# Editing a nanobody against a phosphopantetheine attachment site

A methionine juts from a helix on this target, with hydrophobic side chains around it and a run of acidic residues nearby. The protein is a phosphopantetheine attachment site from Bacillaceae, possibly one domain of a longer chain, and the binder is a nanobody of 118 residues. All structures and binding outcomes here come from calculation, not from experiment.

Target sequence: MESTKHKILSLLSSEHSGVFPIEQIQEHLTLFEIGFDSVRYMEFIVLVEEMLNIEYPDNLLDIDSSMTVREIISTVLTVDV

Starting nanobody: EVQLVESGGGLVQAGGSLRLSCAASGSTLSIYALRWYRQAPGKQRELVASIYKSGNTRYVDSVKGRFTISRDNAENTLYLQMNSLKPEDTAVYYCWDLYLRISGGHYWGQGTQVTVSS

Folding the sequences together gives this model.
Amino acid sequence: MESTKHKILSLLSSEHSGVFPIEQIQEHLTLFEIGFDSVRYMEFIVLVEEMLNIEYPDNLLDIDSSMTVREIISTVLTVDV
Amino acid sequence: EVQLVESGGGLVQAGGSLRLSCAASGSTLSIYALRWYRQAPGKQRELVASIYKSGNTRYVDSVKGRFTISRDNAENTLYLQMNSLKPEDTAVYYCWDLYLRISGGHYWGQGTQVTVSS
């Protein structure tokens, strides 16, 4: 089975909402560095919610340009109960 | 500045029904995701229902089978049909738009009061 972390990386990749192939998405990179803007971020949120059958809490949707892939993965894993 | 405007609330007896409406003043509601939240006195605002671009809907367990979220793209309006209302549904109800949340920050409307008497 595909891990939840791998599913998150896939959704951040060019296979779905992102710009780069999954193998180029390293955890230390920021969302800006992997080519995300507000539109791609919104698409990612929708995909995560539908894939994991979860609702992203409003208070966890704040994001800035320095947020890393690792932080995104951590946030999603915290919400996925 | 875009404002979410909720309406349709009121006082209703247990077992009754209400339909809430939500519109964005000066803009259109986005296609990505829309939600209804509610806040009872002294409690945190809680999610009630969501509708996605796909048309998929989701509900908190306490309202499943009683509430229906829907949208009308032609009228640019989000709805919450509330049936079989219970006193515990008493709250201020707020709509929410993912695009406005991400691009506009902290846009909560004034909400619409729903009061369910026993």
């Amino acid at each position: 089975m595909e891990s939840t972390k791998h599913k998150i990386l896939s959704l951040l990749s060019s296979e779905h909402s992102g710009v780069f192939p999954i193998e180029q998405i390293q955890e230390h990179l920021t969302l800006f560095e992997i080519g995300f803007d507000s539109v791609r971020y919104m698409e990612f949120i929708v995909l995560v919610e539908e894939m994991l059958n979860i609702e992203y809490p409003d208070n966890l949707l704040d994001i800035d340009s320095s947020m890393t892939v690792r932080e995104i993965i951590s946030t999603v894993l915290t919400v996925d109960v | 500045e875009v404002q979410l405007v909720e309406s349709g609330g009121g006082l209703v007896q247990a077992g009754g029904s209400l339909r809430l409406s939500c519109a964005a003043s000066g803009s259109t509601l986005s296609i990505y995701a829309l939600r209804w939240y509610r806040q009872a006195p002294g409690k945190q605002r809680e999610l009630v229902a969501s509708i996605y671009k796909s048309g998929n809907t989701r509900y908190v367990d306490s309202v499943k089978g009683r509430f229906t979220i829907s949208r009308d793209n032609a009228e640019n309006t989000l709805y919450l049909q509330m049936n079989s209302l219970k006193p515990e549904d008493t709250a201020v109800y707020y709509c929410w738009d993912l695009y406005l949340r991400i691009s506009g920050g902290h846009y909560w409307g004034q909400g619409t009061q729903v009061t369910v008497s026993s």

Residues are numbered sequentially along each chain, not by an antibody scheme. In the starting model, the binder's CDR3 loop covers that methionine, target M42, and reaches target D58 and L61. CDR2 and R35 of CDR1 face the target's glutamates E49, E50 and E55. Each mutant is made from the best design so far and compared with it.

## Y52H, L98T and H106N

What happens when one CDR2 edit joins two in CDR3?

Prediction: The mutant is strongly disfavored by the calculation, so the starting design stays. Binder Y52 had hydrogen-bonded to target E49 and E55, L98 had rested against target M42 and I45, and H106 had no lasting partner. The mutant cannot be placed reliably. Shorter side chains may weaken both patches, but the edits cannot be separated.

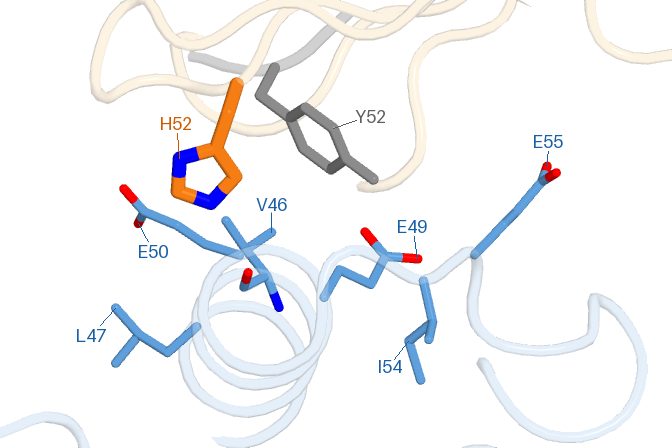
Y52H near target E49, E50 and E55, with the old side chain gray, the new one orange and target residues blue. Dashes in these pictures mark polar contacts in a single prediction; the text follows the consensus of the predictions, so the two can differ.

## S54H, L98Y and R101S

How does the binder fare with histidine in CDR2, plus tyrosine and serine in CDR3?

Prediction: It is predicted to bind far worse, and the edits are dropped. No dependable complex emerges. Serine cannot reproduce the salt bridges from binder R101 to target D58 and D62. The S54 hydrogen bond to target E50 and the hydrophobic contacts of L98 are also at stake.

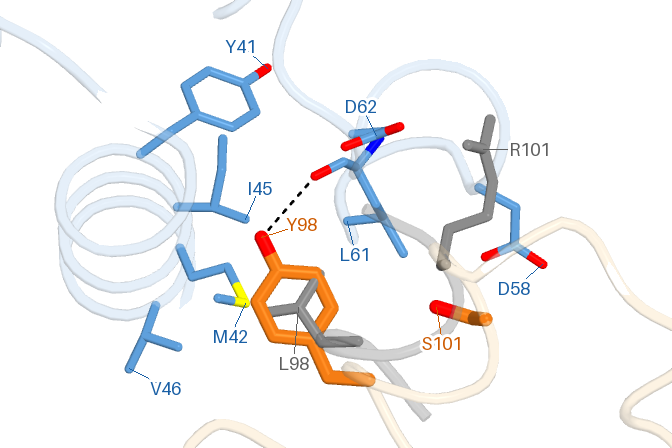
L98Y and R101S with target M42, I45, D58, L61 and D62.

## S50H

What does histidine do in place of this CDR2 serine?

Prediction: Predicted binding is greatly reduced, so serine stays. Binder S50 had hydrogen-bonded to target E55, and the mutant has no convincing docked arrangement. Histidine can also form hydrogen bonds, which suggests that the trouble is the bulk of its ring.

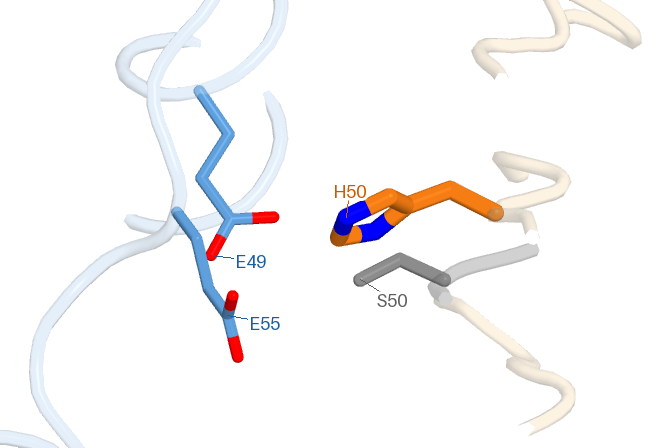
S50H beside target E49 and E55.

## Y52K, K53F and R58M

What comes of rearranging the charges and rings of CDR2?

Prediction: The calculation favors this mutant, which becomes the best design so far. Binder K52 trades tyrosine's hydrogen bonds for a salt bridge to target E55 and still lies against E49 and E50. Binder M58 touches target E55 but gives up arginine's salt bridge and its contacts with target N53 and I54. Binder position 53 has no steady partner before or after.

Elsewhere, binder Y32 reaches target V46, Y107 hydrogen-bonds to target D58, and N56 loses its bond to target E50. A lysine among glutamates is a plausible benefit, though this mutant alone cannot assign the credit.

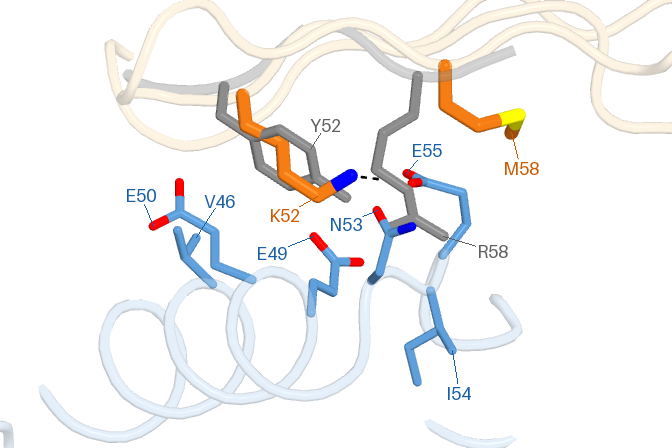
Y52K and R58M with target E49, E50, N53, I54 and E55.

## Y32F

Does the hydroxyl on this CDR1 ring matter?

Prediction: Predicted binding is essentially unchanged, and Y32 is kept. Binder F32 still meets target M42, with E43 replacing V46 as its other neighbor. Binder R35 gains a salt bridge to target E55, while Y107 loses its bond to target D58. The ring appears to matter more than the hydroxyl.

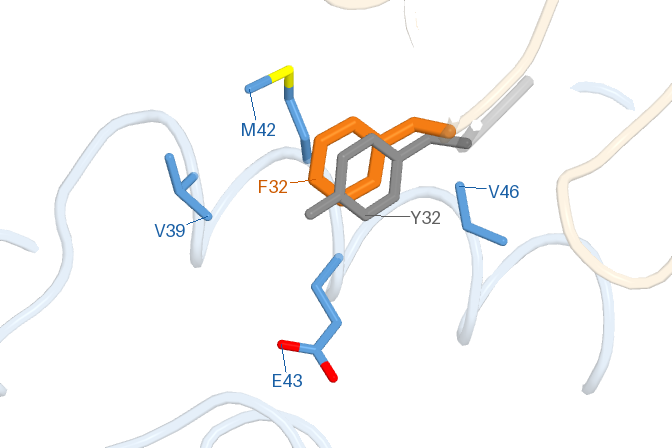
Y32F near target M42, E43 and V46.

## W96F

What follows from a smaller aromatic residue at the base of CDR3?

Prediction: The mutant is predicted to bind much worse and is set aside. Binder W96 had hydrogen-bonded to target D58 while leaning on L61. With phenylalanine, the model finds no reliable placement, probably because the ring offers less surface and lacks the indole NH donor.

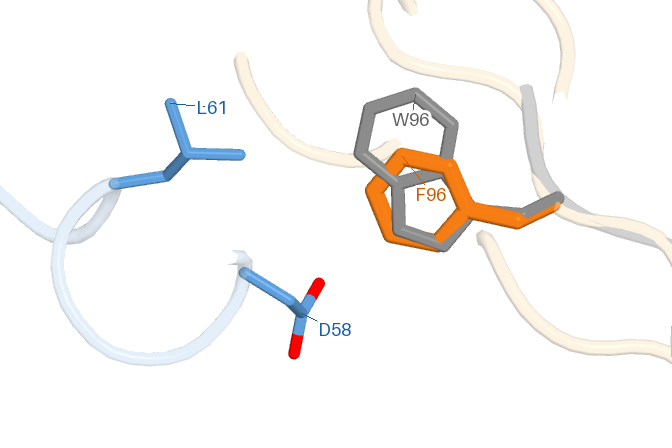
W96F laid onto the earlier design's pose, with target D58 and L61.

## Y32F, K52F and S54A

How do three nonpolar replacements across CDR1 and CDR2 fare?

Prediction: They are heavily disfavored by the calculation, and none is kept. The binding arrangement becomes uncertain. The edits remove the groups behind the K52 salt bridge to target E55 and the S54 hydrogen bond to target E50. Since Y32F alone is neutral, the CDR2 edits are the likelier cause.

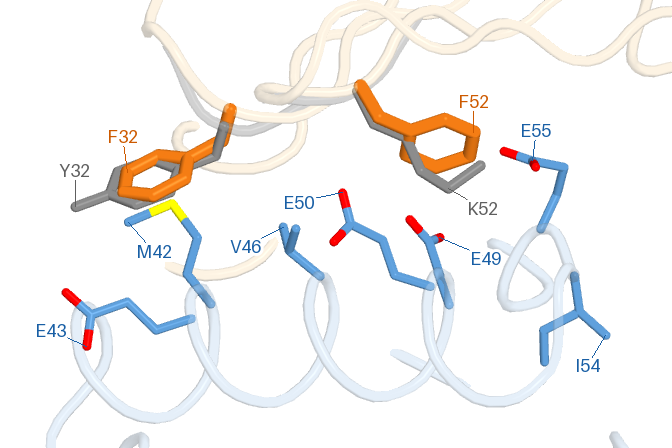
K52F and Y32F laid onto the earlier design's pose, with target M42, V46, E49, E50 and E55.

## L98Y

What does this CDR3 tyrosine do on its own?

Prediction: Predicted binding falls sharply, so leucine remains. Binder L98 had nestled against target M42 and I45, and the mutant yields no trustworthy complex. A long, rigid ring with a polar tip probably fits poorly against this hydrophobic face of the helix.

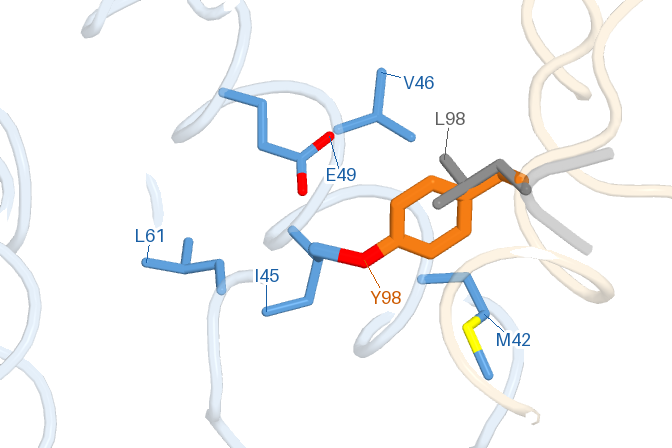
L98Y among target M42, I45, V46, E49 and L61.

## I102W

What about tryptophan farther along CDR3?

Prediction: This mutant is predicted to bind worse and is not carried forward. In the best design so far, binder I102 touches target S38, Y41 and L61, whereas W102 keeps only Y41. Target V46 exchanges binder Y32 for K52, and binder R35 gains a salt bridge to target E55. The broad, flat ring seems to follow this surface less well than branched isoleucine.

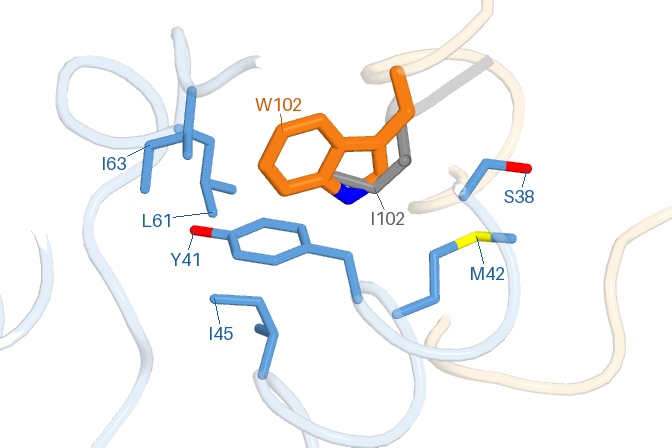
I102W with target S38, Y41, M42 and L61.

## Y32V, K52R and S54F

How does valine in CDR1 combine with arginine and phenylalanine in CDR2?

Prediction: The calculation strongly disfavors the combination, and it is dropped. There is no credible new pose to inspect. Arginine preserves the charge that binder K52 offers target E55, so that charge alone is not enough here. Arginine's shape, the loss of the Y32 ring over target M42 and V46, or a bulky F54 beside target E50 could each contribute.

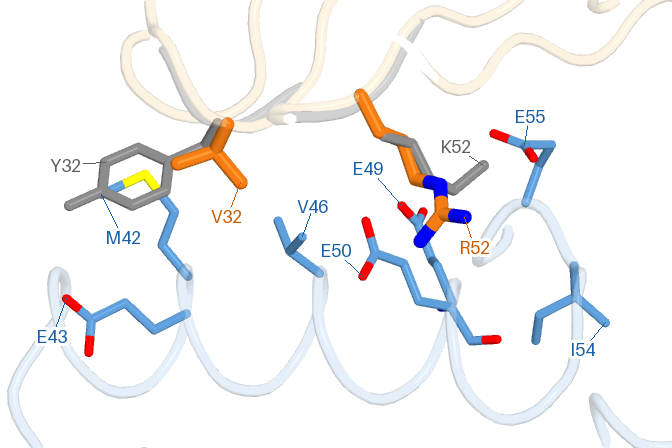
K52R and Y32V laid onto the earlier design's pose, with target M42, V46, E49, E50 and E55.

## Y107W

What does a larger ring do at the end of CDR3?

Prediction: Predicted binding is improved, and W107 joins the best design so far. Binder Y107 had hydrogen-bonded to target D58, yet W107 makes no consistent target contact. Over in CDR2, K52 gains contact with target N53 and I54, including a hydrogen bond to the I54 backbone. The effect may be indirect, since the contacts at position 107 do not explain it.

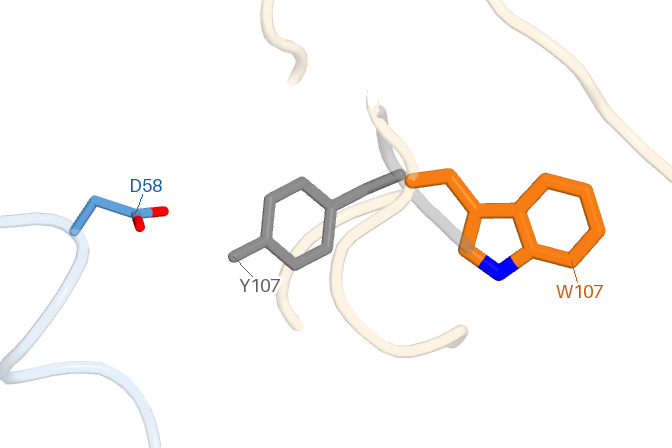
Y107W with target D58.

## Y32F, F53M and Y99F

What results from one edit in each CDR?

Prediction: The mutant is predicted to bind worse, so all three aromatic residues stay as they were. Binder F53 by now touches target V46 and hydrogen-bonds through its backbone to target E50, and M53 does neither. Binder F32 and F99 both retain target M42, but F32 loses V46.

Binder K52 gains a salt bridge to target E49 while losing its contact with target N53 and its bond to the I54 backbone. Binder I102 picks up target L61, and R35 slips off target E55. Uncovering V46 may contribute, though no edit is isolated.

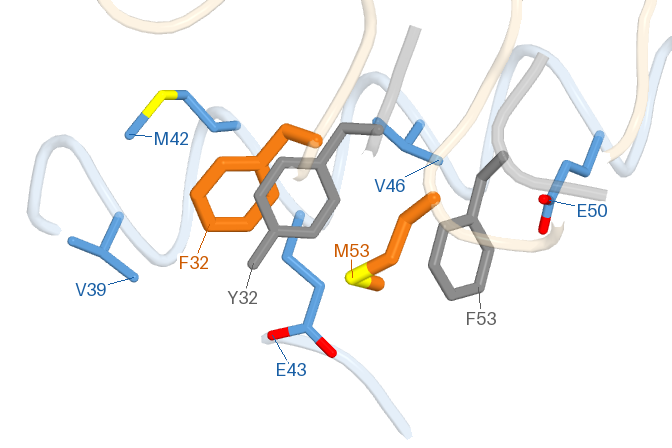
Y32F and F53M near target M42, V46 and E50.

## R35E

What happens when this CDR1 charge is reversed?

Prediction: Predicted binding is greatly reduced, and arginine is retained. Binder R35 had formed a salt bridge with target E49, touched E55 and hydrogen-bonded to the Y56 backbone. The mutant finds no clear placement. Glutamate cannot donate that hydrogen bond and is probably repelled by the target's acids.

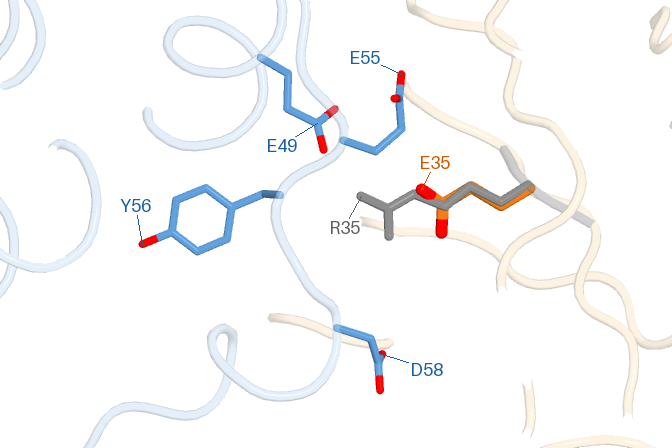
R35E laid onto the earlier design's pose, with target E49, E55, Y56 and D58.

## K52Y

What if this CDR2 position returns to its starting residue?

Prediction: The reversal is strongly disfavored by the calculation, so K52 stays. Binder Y52 hydrogen-bonds to target E49 and lies against E49 and E50, but lacks lysine's salt bridge to E55 and its contacts with N53 and I54. Binder N56 regains its bond to target E50, while Y32, S50 and F53 lose contacts with target V46, E55 and E50, respectively.

This single edit shows that lysine matters in the present background, probably because its flexible, charged side chain reaches both an acid and the target's backbone.

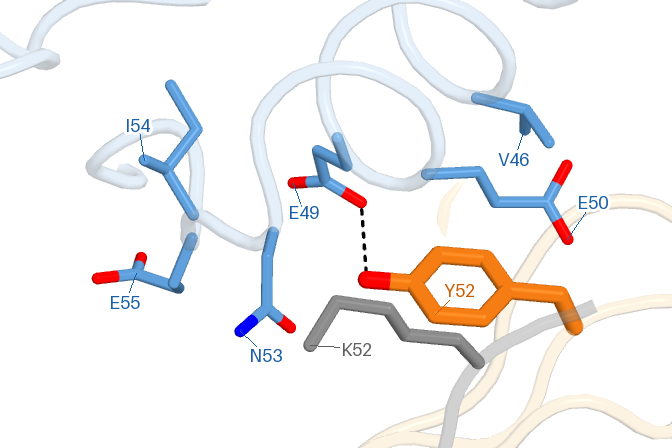
K52Y with target E49, E50, N53, I54 and E55.

## S50H, F53R and Y99P

How do histidine and arginine in CDR2 fare alongside proline in CDR3?

Prediction: This mutant is predicted to bind far worse and is discarded. No reliable complex forms in the model. S50H is already damaging alone in the starting design and may be enough here. The other edits remove the rings that cover target V46 and M42, and proline may also distort the loop.

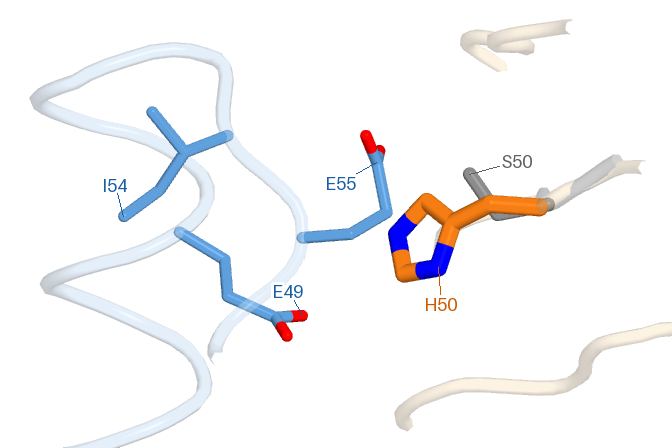
S50H laid onto the earlier design's pose, with target E49, I54 and E55.

## S103L

What does leucine do in place of this CDR3 serine?

Prediction: The mutant is predicted to bind better and becomes the best design so far. Binder S103 had no regular partner, whereas L103 settles against target S38, V39 and M42. It likely extends the hydrophobic cover along the helix, from a position that had no target contact to lose.

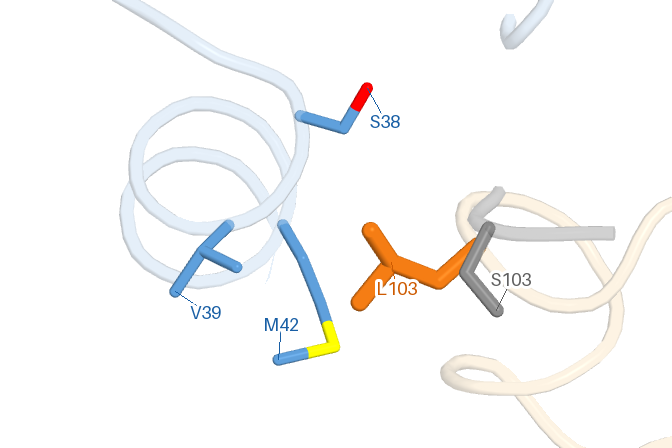
S103L with target S38, V39 and M42.

## The design with Y52K, K53F, R58M, S103L and Y107W

The best design overall carries these five edits. It is predicted to bind far better than the starting nanobody, and its interface is modelled with confidence.

Final sequence: EVQLVESGGGLVQAGGSLRLSCAASGSTLSIYALRWYRQAPGKQRELVASIKFSGNTMYVDSVKGRFTISRDNAENTLYLQMNSLKPEDTAVYYCWDLYLRILGGHWWGQGTQVTVSS

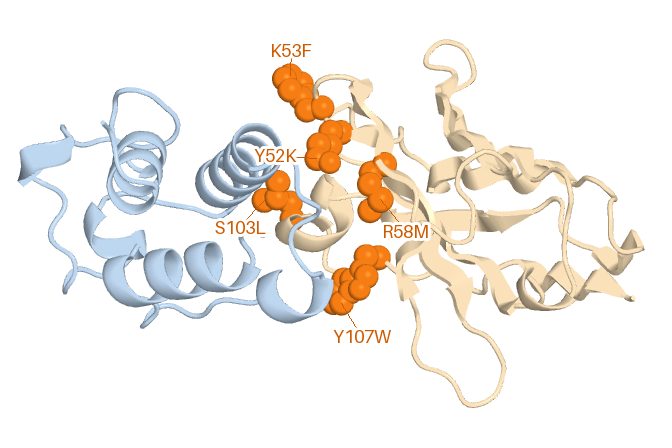
The whole final complex, with the target pale blue, the binder pale orange and side chains that differ from the start as orange spheres.

## What this target wants from a binder

Opposite target E49, E50 and E55, the predictions favor well-placed positive charges and small hydrogen-bonding side chains: binder R35 and K52, with serines at 50 and 54. Over the helix bearing target M42, they favor branched aliphatic residues at binder 98, 102 and 103, accompanied by aromatic rings at 32, 53 and 99. Binder W96 and R101 both hydrogen-bond to target D58 and cover L61, and R101 also pairs with target D62. Tryptophan is favored at binder 107 for reasons the contacts leave open.

The calculations argue against an acid at binder 35, histidine at 50, a return to tyrosine at 52, phenylalanine at 96 and large rings at 98 or 102. Preferences at binder 53, 54, 58, 99 and 101 are less certain, because those positions change only alongside others.